Shaping an antibody Fv against a bacterial PTS EIIA domain

A histidine lies on a strand of the target, a bacterial PTS EIIA type-1 domain-containing protein, in a site that mixes hydrophobic and acidic side chains. The binder is an antibody Fv. All structures and effects here come from computation, and none from experiment.

Target: MFGFLKKKKVPQTFVLGAMAKGKAVPLSEVNDPTFSEGMLGEGVAVIPEEGKFYAPCDGEIGMVFDTLHAVSLTSDFGAEVLIHVGLDTVKMNGDGFTGHVQAGDKVKKGDLLLEVDLEKVKAAGYDTITPMLICNTDEYESVKGLSGKDVVPGDDILAIMPKE

Starting binder: VH: QVQLVQSGAEVKKPGASVKLSCKASGYTRGPFIMHWVRQAPGQSLEWLGWISPGRGKTQYSQKFQDRVTITRDTSARTSYMELSSLRSGDTAVYFCARDIKEKFKTTIVYWGKGTLVTVSS VL: DIQMTQSPDSLAVSLGERATINCKSSQSILSSLLDESSVAWYQQKPGQPPKVLIYWLSNRASGVPDRFSASGSGTDFTLTISSLQAADVAVYYCHQQYKTPLTFGQGTKVEIK

Predicted complex (target, then binder):
Amino acid sequence: MFGFLKKKKVPQTFVLGAMAKGKAVPLSEVNDPTFSEGMLGEGVAVIPEEGKFYAPCDGEIGMVFDTLHAVSLTSDFGAEVLIHVGLDTVKMNGDGFTGHVQAGDKVKKGDLLLEVDLEKVKAAGYDTITPMLICNTDEYESVKGLSGKDVVPGDDILAIMPKE
Amino acid sequence: QVQLVQSGAEVKKPGASVKLSCKASGYTRGPFIMHWVRQAPGQSLEWLGWISPGRGKTQYSQKFQDRVTITRDTSARTSYMELSSLRSGDTAVYFCARDIKEKFKTTIVYWGKGTLVTVSS
Amino acid sequence: DIQMTQSPDSLAVSLGERATINCKSSQSILSSLLDESSVAWYQQKPGQPPKVLIYWLSNRASGVPDRFSASGSGTDFTLTISSLQAADVAVYYCHQQYKTPLTFGQGTKVEIK
Repeated sequence: MFGFLKKKKVPQTFVLGAMAKGKAVPLSEVNDPTFSEGMLGEGVAVIPEEGKFYAPCDGEIGMVFDTLHAVSLTSDFGAEVLIHVGLDTVKMNGDGFTGHVQAGDKVKKGDLLLEVDLEKVKAAGYDTITPMLICNTDEYESVKGLSGKDVVPGDDILAIMPKE
Repeated sequence: QVQLVQSGAEVKKPGASVKLSCKASGYTRGPFIMHWVRQAPGQSLEWLGWISPGRGKTQYSQKFQDRVTITRDTSARTSYMELSSLRSGDTAVYFCARDIKEKFKTTIVYWGKGTLVTVSS
Repeated sequence: DIQMTQSPDSLAVSLGERATINCKSSQSILSSLLDESSVAWYQQKPGQPPKVLIYWLSNRASGVPDRFSASGSGTDFTLTISSLQAADVAVYYCHQQYKTPLTFGQGTKVEIK
């Protein structure tokens, strides 16, 4: 067992970047039990100032919802990430939303995923708060949001600690 | 095929505690939630709480929050539910039940056979 | 807490005829992610655990016969058995998985007339 001659590496914490410019807040501030109760996963939310949403990590796009209000991707380390723009925005049927990726696309952190007319979302009566969840949270030792601050795309907002 | 094997029937006196177990077997994919649900004789199903076995995170029904504790042993693939300060109204069949997750939808699908807990003087 | 109220409490239906069970939630259980109501229907026979029939409004679970279907809008949901068979004699429960505490209806007993 040659591995005993090298120190066992401490599991590396993975860090996801902010998907949007705005204020990072805990999921508990999301007024929708779909996201706030933890059944779908742990994560963080951003109250966006601007309507551009970017890849939080390197990975592969899993699904782009037909209504363009949400996108999923699998990170290079296996995290199943869901980004959901606003609350109840599925009801807008893509009005004000522009997709920049499709399922199967490889992305790098900072690639543009979605564009959203935030004023149109607000005018339709919907909250723009955007949760980002790790849907396979239970595969990790912890998933912790780094909230309570203003962020720009790429700033650290979610720390994922793998199990040994 | 997931199977949930529950511990055997229990008879308890008022004021006692009971700790029930639920062992999962078979193939699993991805994260899942284990629920505990009871059914008093002739009555509907009543949700007690859930646990995420991977994280140990729990949520409890407010009605039971002061008396219920749900735990797990991940190496044994076993969930436990402990109910304290038992009273005659706690007589019920206690089920463990496991969800599945499919395209962001979670649904309770797998149920244990249930464990009868009888509380009598 | 979200109450799930079923009607009727019991239902007697002739073999081969249609059975309809209604369920009403006390508030919206519509997921903002999927624009679908997080309602499921369970069948329970004496001495057995519940068995899922329908989940997330209208999706039939694997192995459930085509005679079972469900629909709904707003807070009103319906389970239909299009042609009742003897094996369908059971108690049926609606259930919401939208918000804790996760609640069940009071049940509807279906019998052969």

Numbering runs sequentially along each chain. Binder residues carry VH or VL, and unmarked residues are the target's. Each round edits the current lead, initially the starting binder.

Problem. Does VH F32→R/VH R55→T compromise predicted binding?

Solution. No, it improves it, and both edits carry forward. In CDR-H1, VH F32 only grazes D138, whereas arginine forms a salt bridge with it. In CDR-H2, threonine gives up the salt bridges of VH R55 to E42 and D138 and its hydrogen bond to the G38 backbone. D138 thus changes partners, though neither edit can be credited alone.

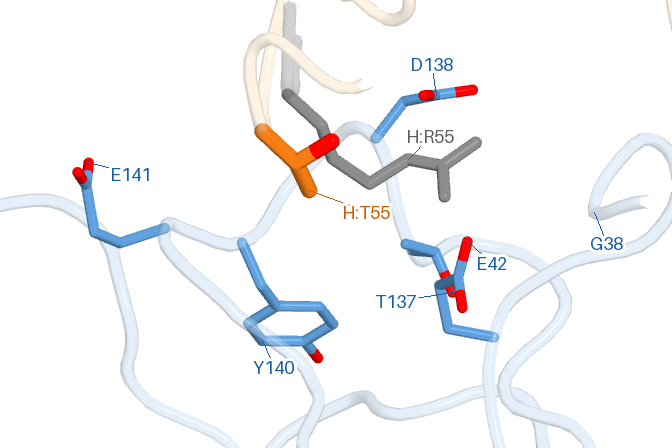
VH R55→T near G38, E42, T137 and D138, with the old side chain gray, the new one orange and target residues blue. In every panel, a dashed line is a polar contact in that particular model; only those that persist from model to model count as bonds in the text.

Problem. A colleague expects VH R32→I/VH W50→K/VL L30→E to bind more poorly than the current lead. Does the prediction agree?

Solution. Yes, predicted binding weakens. Isoleucine touches D138 but cannot pair with its charge. VH K50 replaces tryptophan's packing on G38 with a hydrogen bond to the E37 backbone. VL E30 gains a salt bridge to K91, apparently too little compensation.

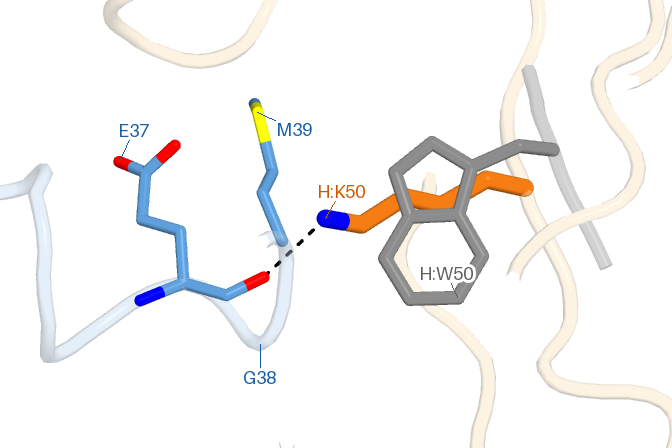
VH W50→K beside E37, G38 and M39.

Problem. Make a call on VH R32→N/VH I33→Y/VL T100→Y: keep, cut or indifferent?

Solution. Cut; modelled binding worsens. VH Y33 gains a hydrogen bond to the G38 backbone, and VL Y100 exchanges a side-chain hydrogen bond to E37 for packing on M39. Short, neutral VH N32 scarcely reaches D138, so the lost salt bridge is again a suspect.

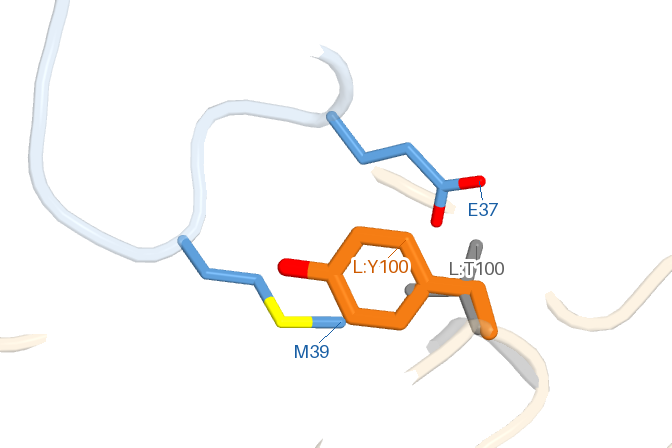
VL T100→Y beside E37 and M39.

Problem. Is predicted binding impaired by VH P31→A/VH S52→D/VH F104→E?

Solution. Yes, severely. VH F104 in CDR-H3 packs against F65, L82 and C135, a hydrophobic patch that glutamate hardly touches and is chemically ill suited to. VH D52 loses serine's hydrogen bond to D138, perhaps through charge repulsion. VH A31 barely reaches D138, and the VH R32 salt bridge goes too.

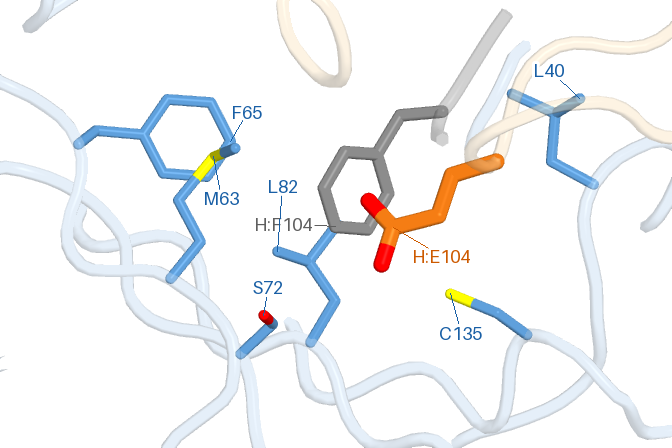
VH F104→E with F65, L82 and C135.

Problem. Does VH R32→N/VL Y98→R compromise computed binding?

Solution. Yes, it does. In CDR-L3, VL R98 retains tyrosine's packing on P33 and adds a salt bridge to D32 and a hydrogen bond to T34. But VH N32 forfeits the D138 salt bridge, and VH P31 and VL L102 lose packing. The new charge pair seems not to repay these losses.

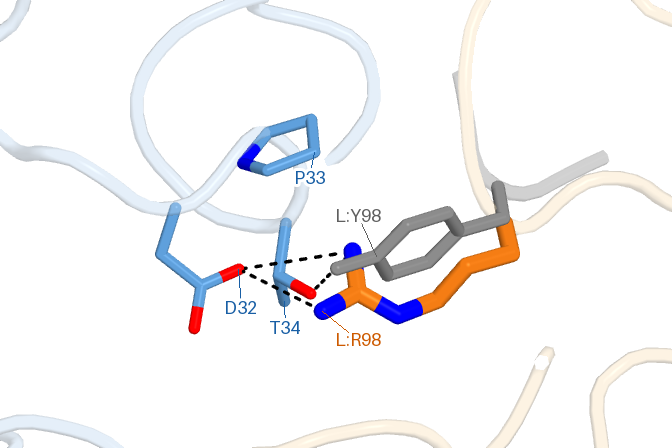
VL Y98→R beside D32, P33 and T34.

Problem. Is a colleague correct that VH G54→H/VH T55→V should weaken modelled binding?

Solution. Yes, the model agrees. VH H54 packs on T137 but loses glycine's backbone hydrogen bond to K163, while VH V55, like threonine, makes only glancing contact. VH S52 and VH P31 also let go of D138. Glycine may allow a loop shape that histidine disfavors.

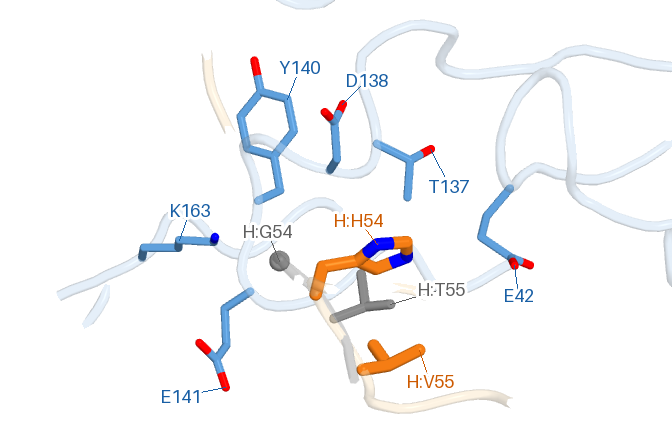
VH G54→H/VH T55→V near T137, D138, E141 and K163.

Problem. Keep, cut or indifferent on VH T55→L/VL L33→T?

Solution. Cut; predicted binding falls. VL L33 in CDR-L1 nestles among F35, F65, L82 and H84, with a backbone hydrogen bond to H69. Smaller, polar threonine bonds to D32 and H84 but leaves F65, L82 and H69. VH L55 gains packing on E42 and S142, yet the pose shifts and CDR-H2 loses hydrogen bonds to D138 and K163, making the cost hard to assign.

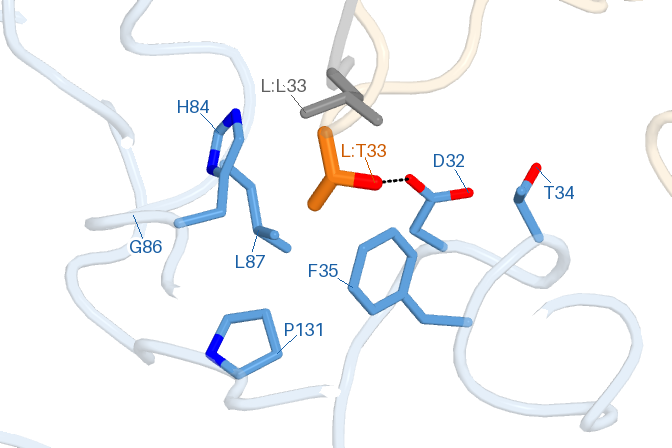
VL L33→T with D32, F35 and H84.

Problem. Is computed binding impaired by VL S32→L/VL L33→H/VL D35→Y?

Solution. Yes, greatly. VL L32 cannot supply serine's hydrogen bond to D32, and VL Y35 trades a salt bridge to K91 for packing. VL H33 keeps most of leucine's neighbors but loses F65, as does VH F104. Putting a nonpolar group beside an acid and a polar ring in a hydrophobic patch plausibly hurts twice.

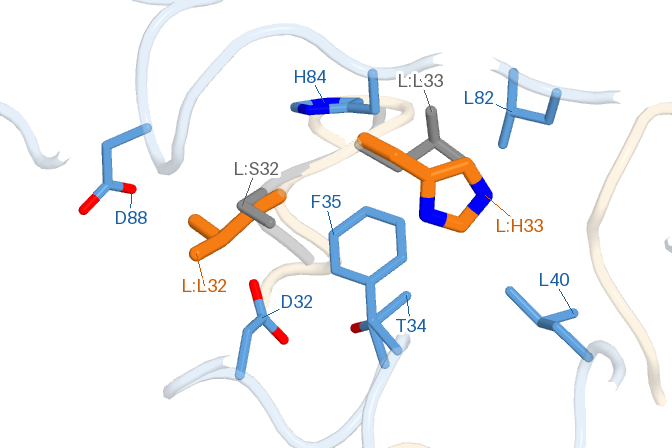
VL L33→H/VL S32→L with D32, F35, L82, H84 and D88.

Problem. Does VH P31→M/VL T100→V compromise predicted binding?

Solution. Yes, it weakens it. Proline packs on D138, but VH M31 finds no steady partner, and neighboring VH R32 swaps its salt bridge for a hydrogen bond to the M39 backbone. Proline's rigidity may help aim that arginine. VL V100 retains only the backbone hydrogen bond to E37, losing threonine's side-chain bond and packing.

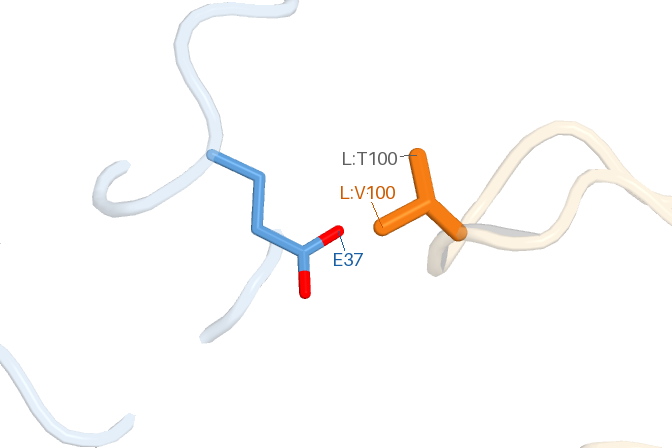
VL T100→V beside E37.

Problem. A colleague suspects that VH I33→M binds more poorly than the current lead. Is that the prediction?

Solution. No, predicted binding is comparable, and the lead stays unchanged. Isoleucine only brushes G38, M39 and D138, and methionine only brushes G38 and D138. This peripheral position seems to tolerate either hydrophobic side chain.

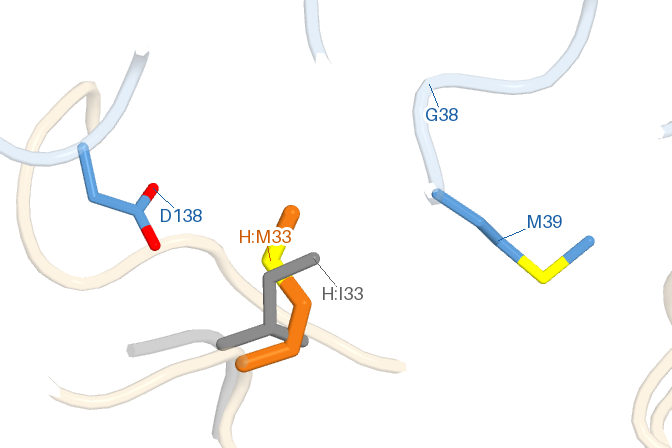
VH I33→M near G38, M39 and D138.

Problem. What is the call on VH K101→L: keep, cut or indifferent?

Solution. Keep; modelled binding improves, and this becomes the current lead. Lysine in CDR-H3 donates a hydrogen bond to the C135 backbone, whereas leucine packs against that residue, and VH F104 gains contact with S72. This lone edit earns the credit, probably because leucine suits the hydrophobic patch's edge without the cost of shielding a charge from water.

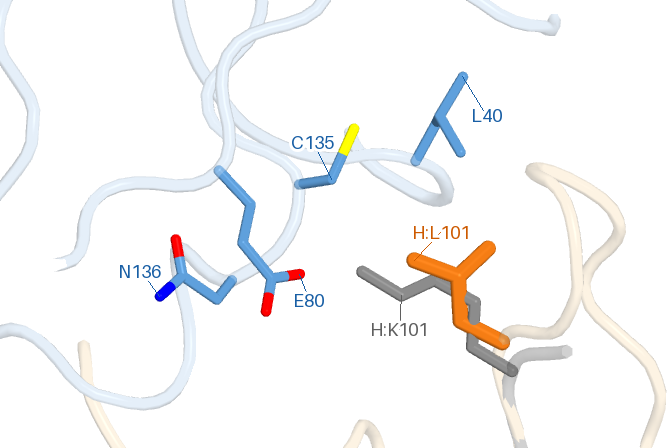
VH K101→L with L40, E80, C135 and N136.

Problem. Is predicted binding impaired by VH F104→H/VL L34→P?

Solution. Yes, drastically, and the variant cannot be placed reliably on the target. In the lead, VH F104 covers M63, F65, S72, L82 and C135, while VL L34 rests on F65. Histidine is smaller and more polar, and proline could distort CDR-L1, but there are no trustworthy new contacts to test either explanation.

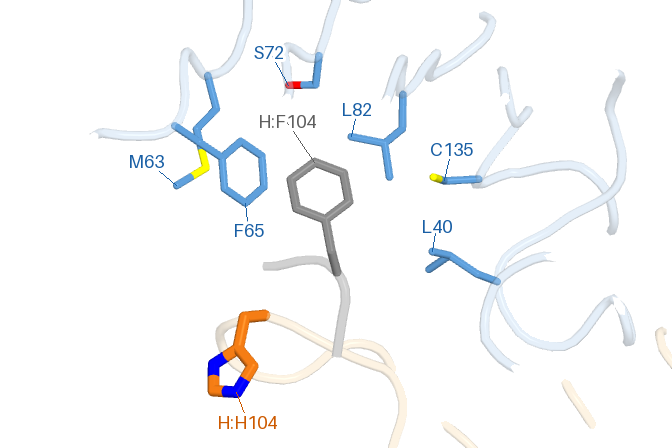
VH F104→H, laid onto the earlier design's pose, with M63, F65, S72, L82 and C135.

Problem. Does VL S31→F/VL Y98→R compromise computed binding?

Solution. Yes, by a wide margin. VL F31 replaces serine's hydrogen bond to T34 with packing on T34 and L40, and VL R98 again bonds to D32 and T34 while touching P33. However, VL L33 loses F35 and VH I33 loses M39. Two bulky groups around T34 may crowd the loops, though the contacts hardly explain so large a drop.

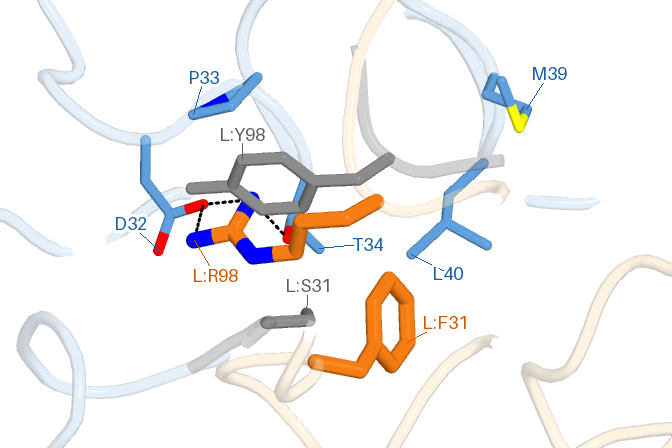
VL Y98→R/VL S31→F near D32, P33, T34 and L40.

Problem. Is a colleague correct to expect poorer binding from VH T106→V/VL D35→G/VL T100→L?

Solution. No, predicted binding is stronger, and all three edits carry forward. VH V106, like threonine, only skims M39 and L40. VL G35 surrenders the K91 salt bridge and packing on V90 and K91. VL L100 drops the side-chain hydrogen bond to E37 but keeps the backbone bond and, unlike valine, the packing. VH T55 gains a backbone hydrogen bond with Y140. The contacts do not clearly explain the gain, but both lost polar links appear dispensable.

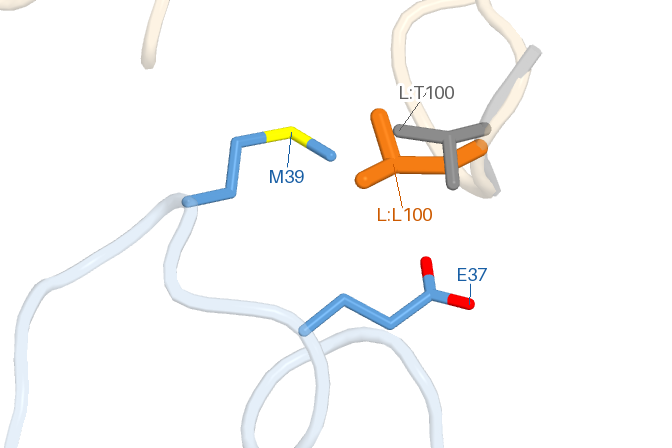
VL T100→L beside E37 and M39.

Problem. Keep, cut or indifferent on VH F104→P/VL L34→P/VL L100→P?

Solution. Cut; predicted binding is far worse, with no dependable pose. The edits remove the aromatic ring from the hydrophobic patch and the leucine that packs on E37, while VL L34 had only light contact with F65. Proline also restricts the backbone and lacks an amide hydrogen, so any of the three loops could be disrupted.

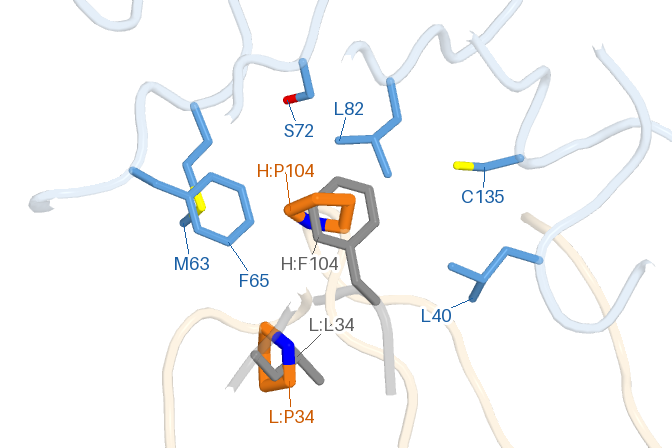
VH F104→P/VL L34→P with M63, F65, S72, L82 and C135.

The best design carries VH F32→R/VH R55→T/VH K101→L/VH T106→V/VL D35→G/VL T100→L. It is predicted to bind far better than the start, with a confidently modelled interface.

Final binder: VH: QVQLVQSGAEVKKPGASVKLSCKASGYTRGPRIMHWVRQAPGQSLEWLGWISPGTGKTQYSQKFQDRVTITRDTSARTSYMELSSLRSGDTAVYFCARDILEKFKVTIVYWGKGTLVTVSS VL: DIQMTQSPDSLAVSLGERATINCKSSQSILSSLLGESSVAWYQQKPGQPPKVLIYWLSNRASGVPDRFSASGSGTDFTLTISSLQAADVAVYYCHQQYKLPLTFGQGTKVEIK

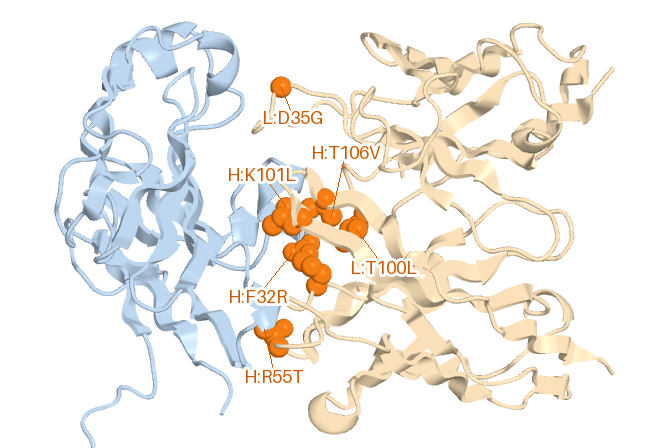
The final complex, with the target pale blue, the binder pale orange and side chains that differ from the start as orange spheres.

The predictions favor hydrophobic side chains over the patch around F65, L82 and C135: phenylalanine at VH 104, leucine at VL 33 beside H84, and leucine rather than lysine at VH 101. At the acidic rim they favor VH R32 and VH S52 facing D138, supported by VH P31 and VH G54, and a small hydrogen-bonding VL S32 facing D32. VH W50 covers G38 and M39, VH K57 pairs with E42, VL Y98 rests on P33, and VL L100 holds E37 through its backbone and packing.

They disfavor polar or charged replacements in the hydrophobic patch, loss of arginine at VH 32, bulk at VL 31 or VL 32, and new prolines in the contact loops. Added salt bridges to D32 or K91 rescue none of the variants that carry them. Since most edits come in groups, these preferences are largely inferences, and only the predicted gain from VH L101 is isolated.